Substitutions in a nanobody against a P-II family nitrogen regulator

The target is a bacterial P-II family nitrogen regulator: MSKLKLVVIILNKEEFLDELLEGFLELDVRGATVIDSVGMGQLIANVPIFGGLRSLMSGARPYNKTILTVVDEEKIKPIIDVFEQICGCLDDPGSGLVFVLPVDYARGLQDKALS

The starting binder is a nanobody, numbered sequentially along its chain: QVQLVESGGGLVRTGGSLRLSCAASGSTYKILAHKWYRQAPGLQREWIATITSGGTTRYASSVEGRFTGSRENEETVYLYLNNLEPEDTAVYYCEVYIARIEQFYWGQGTQVTVSS

The predicted pose of the binder on its target:
């Protein structure tokens, strides 16, 4: 039985989101949730000395995207390859972050081809 | 069977310009990105530019501002080399990635020579 994994992608360059999702479709990864998010470094870089939370929430969009997808473990390397082809090497500063967690149990996976 | 053909290289004087092209043919699947590399004699291959399927571009810092990539269609991209210097002398290679079959393809390269 293949092991399910949660792949979490922190995408700093949102202009690449659509192309990333197209690459996932090419890998038959059809289920992903995209969340608007803000990293601590983005908050620090954009906050004035006494800038408040209102300023951050109402100002420019100093945020990234967090992508969540549950996949079989054999999809992890192809997903990383897609990310790096589009967004740049993960070892380079500012490219983003990818990490993977085990999934002990899941239901509601609409594309059963993942199992 | 995917085939890559780079072209547009040649001999040019310092300060000159060239347009390189990379044409990838024979794929039935989407080409996710075209990437440009170069390799000068005695040096390691260096990534210099990426043109995604949607036409978004990325550049290495060594060429940003001087080189510009563009996409003609799904198979063909260009790399415009401006303000060339002798240090830009290298063989320029194109690479494509096809995610559906998880395959990388490379061409044989095109020589760019910049004279003083």
């Amino acid at each position: 039985m293949s092991k399910l994994k949660l792949v979490v992608i922190i995408l700093n360059k949102e202009e690449f989101l659509d192309e990333l999702l197209e690459g996932f479709l090419e890998l038959d990864v059809r289920g992903a949730t995209v969340i608007d998010s803000v990293g601590m470094g983005q908050l620090i870089a954009n906050v004035p000395i006494f800038g408040g939370l209102r300023s951050l929430m109402s100002g420019a969009r100093p945020y990234n995207k967090t992508i969540l997808t549950v996949v079989d473990e054999e999809k992890i390397k192809p997903i990383i390859d897609v990310f790096e082809q589009i967004c740049g090497c993960l070892d380079d500063p500012g490219s983003g972050l990818v990490f993977v967690l085990p999934v002990d149990y899941a239901r509601g996976l609409q594309d059963k081809a993942l199992s | 069977q995917v085939q890559l053909v780079e072209s547009g290289g040649g001999l040019v004087r310092t300060g000159g310009s060239l347009r390189l092209s990379c044409a990838a043919s024979g794929s039935t699947y989407k080409i996710l990105a075209h990437k440009w590399y170069r390799q000068a004699p005695g040096l390691q291959r260096e990534w210099i530019a990426t043109i995604t399927s949607g036409g978004t571009t990325r550049y290495a810092s060594s060429v940003e501002g001087r080189f510009t990539g563009s996409r003609e269609n799904e198979e063909t991209v260009y790399l415009y080399l401006n303000n060339l210097e002798p240090e830009d002398t290298a063989v320029y290679y194109c690479e494509v990635y096809i995610a559906r079959i998880e395959q990388f393809y490379w061409g044989q390269g095109t020589q760019v020579t910049v004279s003083s």

All structures and binding changes here are computer predictions, not measurements.

Suppose L32I were introduced into the binder's CDR1. What would happen to its binding? Probably very little. Leucine rests against the target's helical residues G23, V82 and I86, and isoleucine keeps only I86. Binder K30 and R58 pick up contacts with target E26 and the Q85 backbone, which may offset the loss. The starting sequence remains the working design.

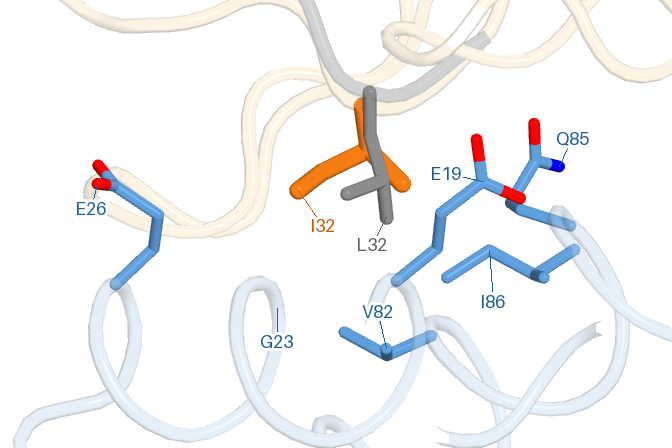
L32I near target G23, V82 and I86, with the old side chain gray, the new one orange and target residues blue. The close-ups each come from a single predicted structure, whose polar contacts are dashed; the description keeps to bonds found in a majority of the models.

What does Y97G, in CDR3, do to the binder's affinity for the target? It lowers the predicted affinity sharply. The tyrosine lies against target D81, V82 and Q85, and with glycine the model finds no reliable way to place the binder. Removing the ring presumably leaves this helical surface uncovered and loosens the loop. Y97 stays.

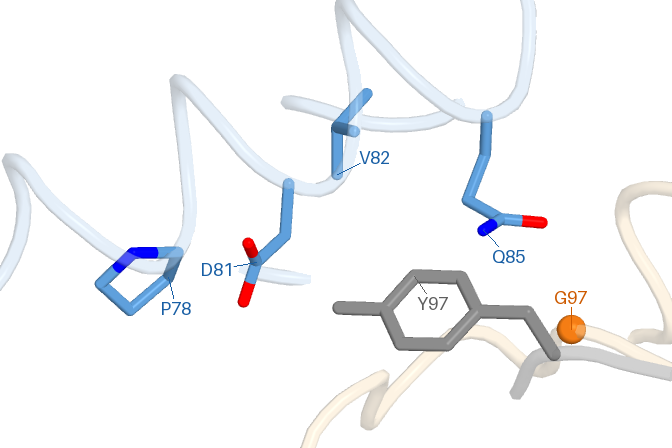
Y97G overlaid on the working design's pose, beside target P78, D81, V82 and Q85.

Briefly: R100N and binding? The prediction is a severe impairment. This CDR3 arginine lies along target E26, forms a salt bridge with it and hydrogen-bonds to its backbone. The asparagine variant has no dependable pose, plausibly because a short, neutral side chain supplies neither the reach nor the charge. R100 is retained.

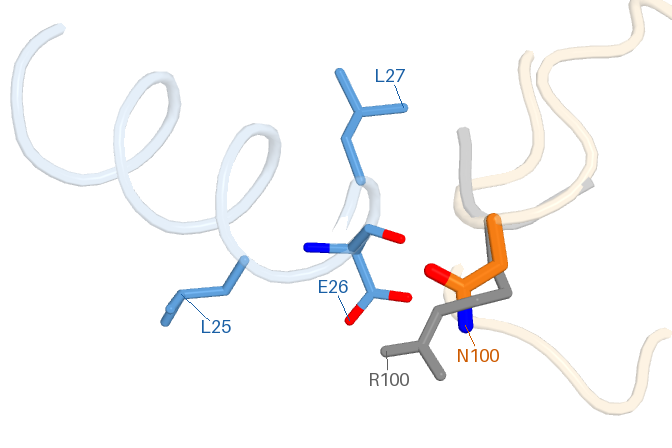
R100N overlaid on the working design's pose, beside target L25, E26 and L27.

What consequence does Y97Q have for binding to the target? Modelled binding becomes far weaker, and the binder's placement is uncertain. Glutamine offers length and hydrogen bonding, but no broad, flat face to lay against target D81, V82 and Q85. Together with the glycine result, this suggests that the ring matters, so tyrosine stays.

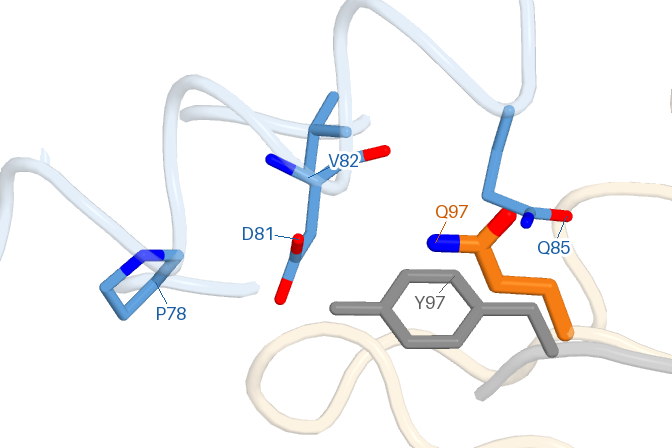
Y97Q overlaid on the working design's pose, beside target P78, D81, V82 and Q85.

If R58Y were introduced into CDR2, what would happen to binding? It would probably weaken greatly. Arginine fits against target F16 and C87 and donates a hydrogen bond to the backbone of I86. With tyrosine no convincing complex emerges, perhaps because a rigid ring cannot follow the same path to that backbone. The substitution is dropped.

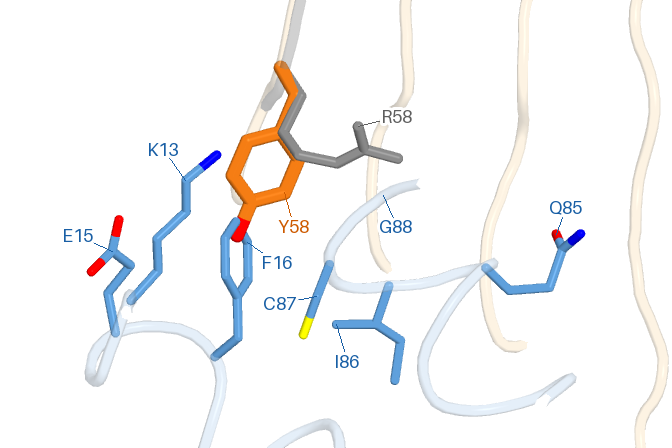
R58Y overlaid on the working design's pose, near target K13, F16, I86 and C87.

What does G55T/E95D do to affinity? Nothing meaningful is predicted. CDR2 position 55 only grazes target E19, whether glycine or threonine. In CDR3, aspartate 95 forms a hydrogen bond to target Q85, which glutamate merely brushed, while binder F104 loses its packing there. These changes may cancel, though the pair cannot be separated. Neither is kept.

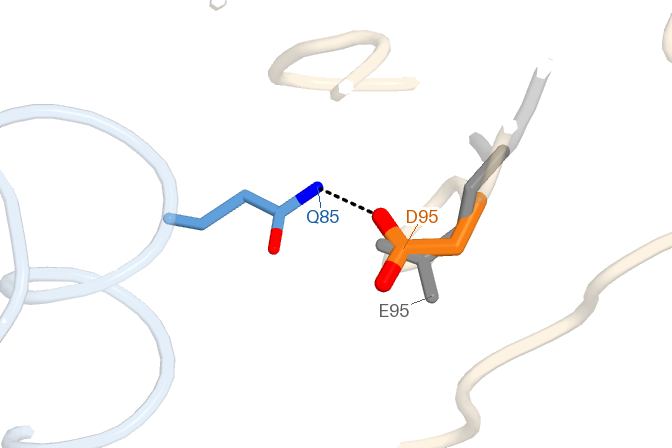
E95D beside target Q85.

Briefly: A33V and binding? It is predicted to improve it. The CDR1 alanine hardly reaches target Q85, whereas valine packs against both Q85 and I86, probably filling spare room beside the helix. Binder K35 and S53 also gain hydrogen bonds to target Q85 and E22, respectively, and binder K30 settles against E26. This variant becomes the working design.

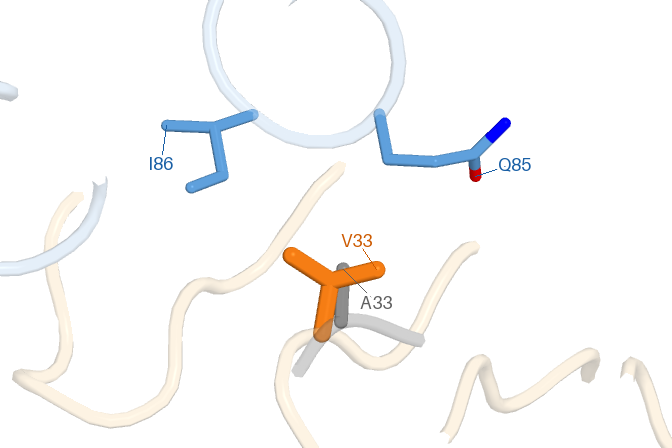
A33V beside target Q85 and I86.

What consequence does K30R, in CDR1, have for binding? Essentially none in the model. Lysine forms a salt bridge with target E22 and lies against E22 and E26. Arginine preserves the bridge and the E26 contact, so either long, positive side chain seems to suit these glutamates. The working design keeps K30.

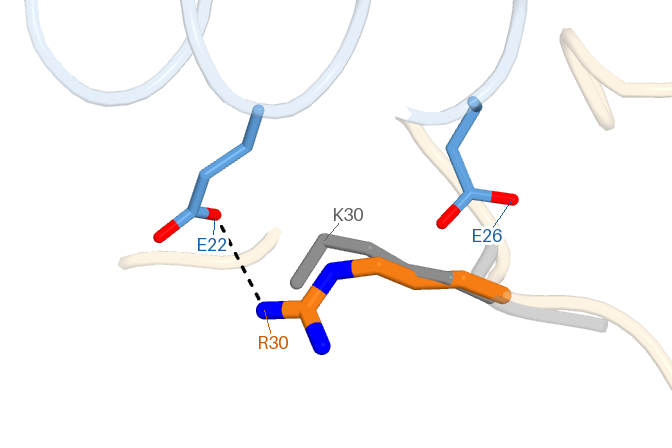
K30R beside target E22 and E26.

Suppose T56K were introduced into CDR2. What would happen to binding? It would likely improve. Threonine rests on the target's loop residues E15 and F16. Lysine keeps that packing, extends it to E19, and adds a salt bridge to E19 and a hydrogen bond to the E15 backbone. Its length and positive tip appear well matched to this acidic patch. T56K joins A33V in the working design.

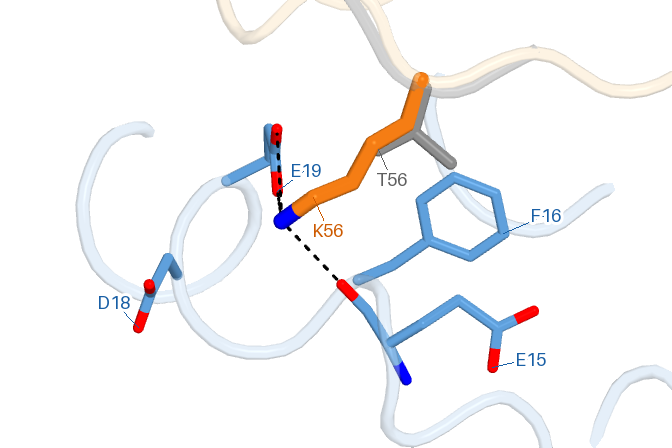
T56K near target E15, F16, D18 and E19.

What does L32P do to the binder's affinity? Computed affinity falls steeply. In the working design, leucine covers target V82 and I86. Proline makes no lasting contact with the target, and binder K30 stops packing on E22. The likely cost is lost hydrophobic contact, possibly compounded by proline's constraint on the CDR1 backbone. L32 stays.

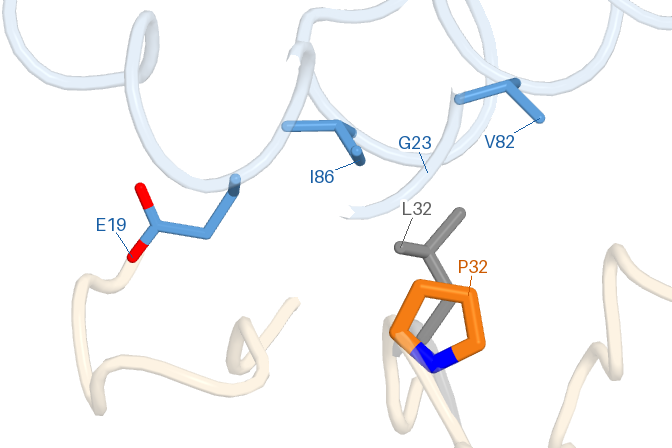
L32P near target E19, G23, V82 and I86.

Briefly: R58T and binding? It is expected to impair it. Threonine still touches target F16 but loses C87 and the hydrogen bond to the I86 backbone, and binder G54 loses its backbone bond to target E19. Removing arginine's positive charge from beside target K13, and new packing of binder K35 on Q85, apparently do not compensate. R58 is retained.

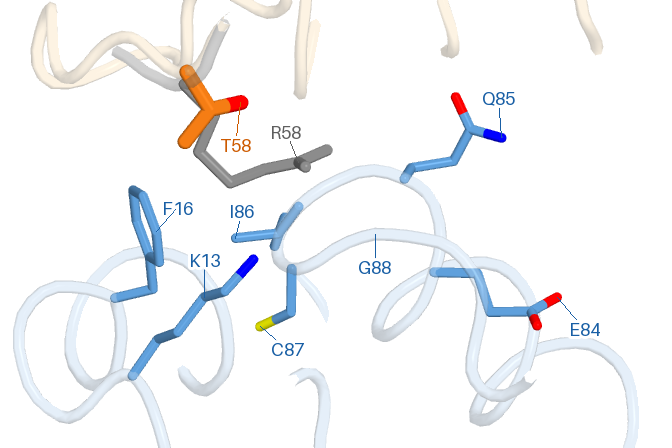
R58T near target K13, F16, I86 and C87.

What consequence does L32S have for binding? Predicted binding becomes much weaker, with no trustworthy pose. Small, polar serine is a poor replacement for leucine against target V82 and I86. Since isoleucine is tolerated while proline and serine are not, the position seems to need a sizeable hydrophobic side chain. The working design is unchanged.

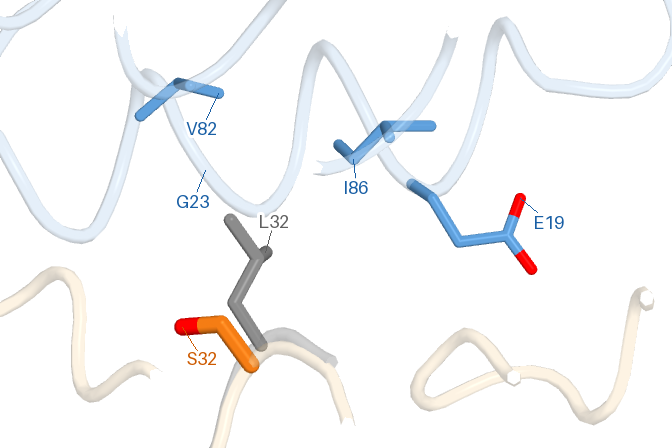
L32S overlaid on the working design's pose, near target G23, V82 and I86.

Suppose Y97L/F104D were introduced into CDR3. What would happen to binding? It would probably weaken greatly. Both original rings now pack on target Q85. Leucine keeps that contact, but aspartate finds no steady partner. Despite some gains elsewhere, binder L32 and V33 both lose target I86, and V33 also loses Q85. The earlier variants at position 97 make the missing tyrosine a suspect, but either substitution could be responsible. Both are dropped.

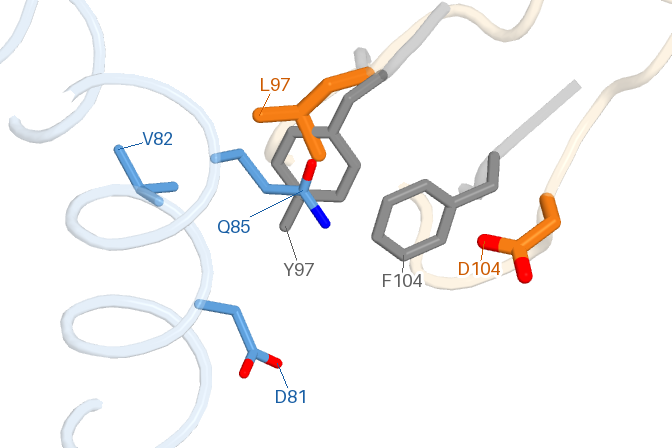
Y97L/F104D beside target D81, V82 and Q85.

What does E102Q/F104T, in CDR3, do to affinity? It raises it, according to the model. Glutamate 102 packs on target P78, and glutamine reaches L27 as well. Threonine 104 gives up most of phenylalanine's contact with target Q85, while binder K35 gains packing there and V33 loses it. A neutral amide may suit the nonpolar L27 and P78 better than a charge does, but neither substitution can be credited alone. Both enter the working design.

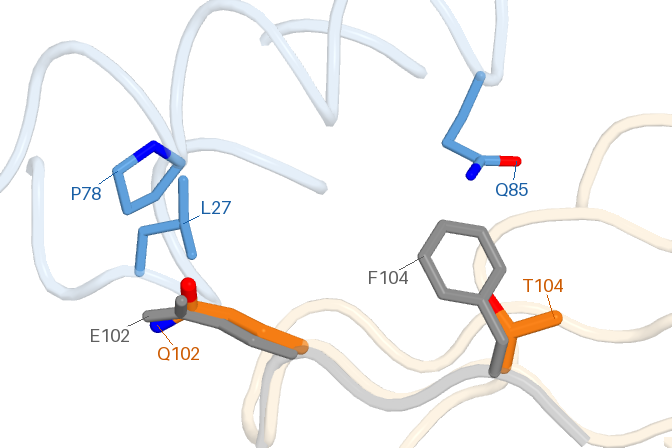
E102Q/F104T near target L27, P78 and Q85.

Briefly: R100L and binding? The model predicts weaker binding. Leucine scarcely meets target E26, losing arginine's salt bridge and backbone hydrogen bond, and binder Q102 slips off target L27. The substitution removes a positive charge near the target's R30 and lets binder K30 pack on E26, but that appears too little in return. As with asparagine, the lost pairing with E26 is the likely cause. R100 stays.

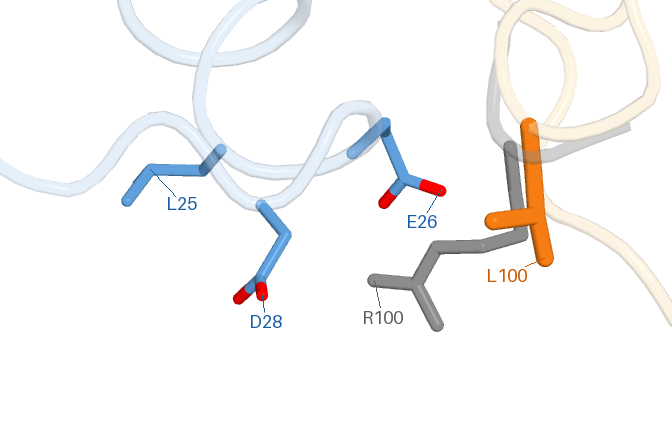
R100L beside target L25, E26 and D28.

What consequence does K30H have for binding? Modelled binding is about the same. Histidine trades lysine's salt bridge with target E22 for a hydrogen bond and packs against E22 and E26. Binder L32 also gains contact with target G23, and binder R100 forms a salt bridge with target D28. A polar contact with E22 may be enough here, even without a full charge. K30 is kept.

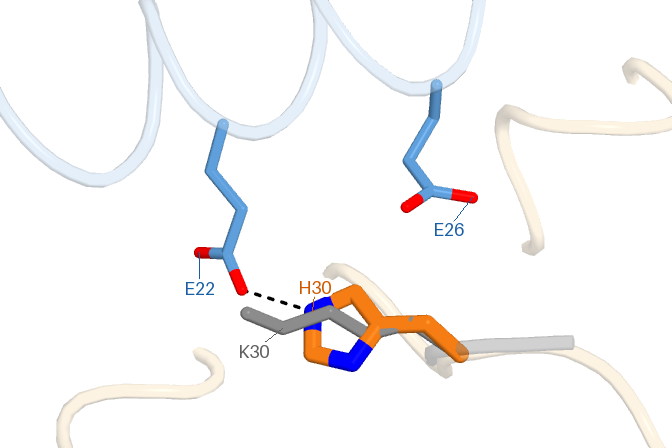
K30H beside target E22 and E26.

The best design overall carries A33V/T56K/E102Q/F104T. It is predicted to bind far better than the starting nanobody, and its interface is modelled with confidence.

Its sequence is: QVQLVESGGGLVRTGGSLRLSCAASGSTYKILVHKWYRQAPGLQREWIATITSGGKTRYASSVEGRFTGSRENEETVYLYLNNLEPEDTAVYYCEVYIARIQQTYWGQGTQVTVSS

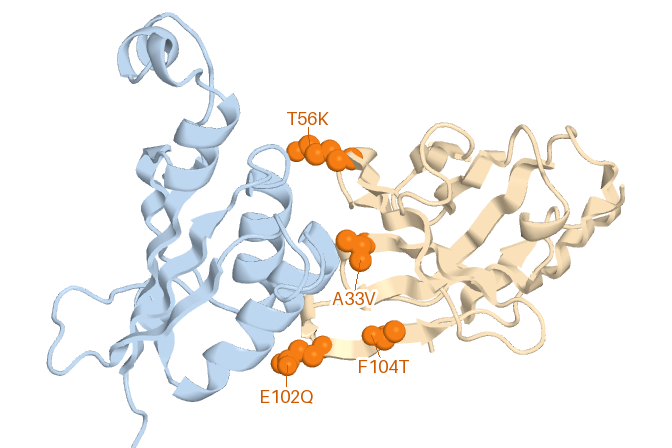
The final complex, with the target pale blue, the binder pale orange and the side chains that differ from the start shown as orange spheres.

Against this target, the predictions favor hydrophobic cover for the helix bearing V82, Q85 and I86. That means leucine or isoleucine at binder position 32, valine rather than alanine at 33, and tyrosine at 97, with binder K35 hydrogen-bonding to Q85. Glutamine at 102, facing target L27 and P78, and threonine at 104 are favored as a pair.

For the target's glutamates, the predictions favor long, positive side chains: lysine at binder position 56 for E19 and arginine at 100 for E26. Position 30, facing E22, accepts lysine, arginine or histidine. In CDR2, binder T52, S53 and G54 add hydrogen bonds to target E19 and E22, and arginine is preferred at 58, where it lies against target F16 and C87 and reaches the I86 backbone.

The changes the predictions disfavor are proline or serine at binder position 32, glycine or glutamine at 97, and the Y97L/F104D pair. They also argue against every replacement tried for the arginines at 58 and 100, even though each sits near a positive charge on the target.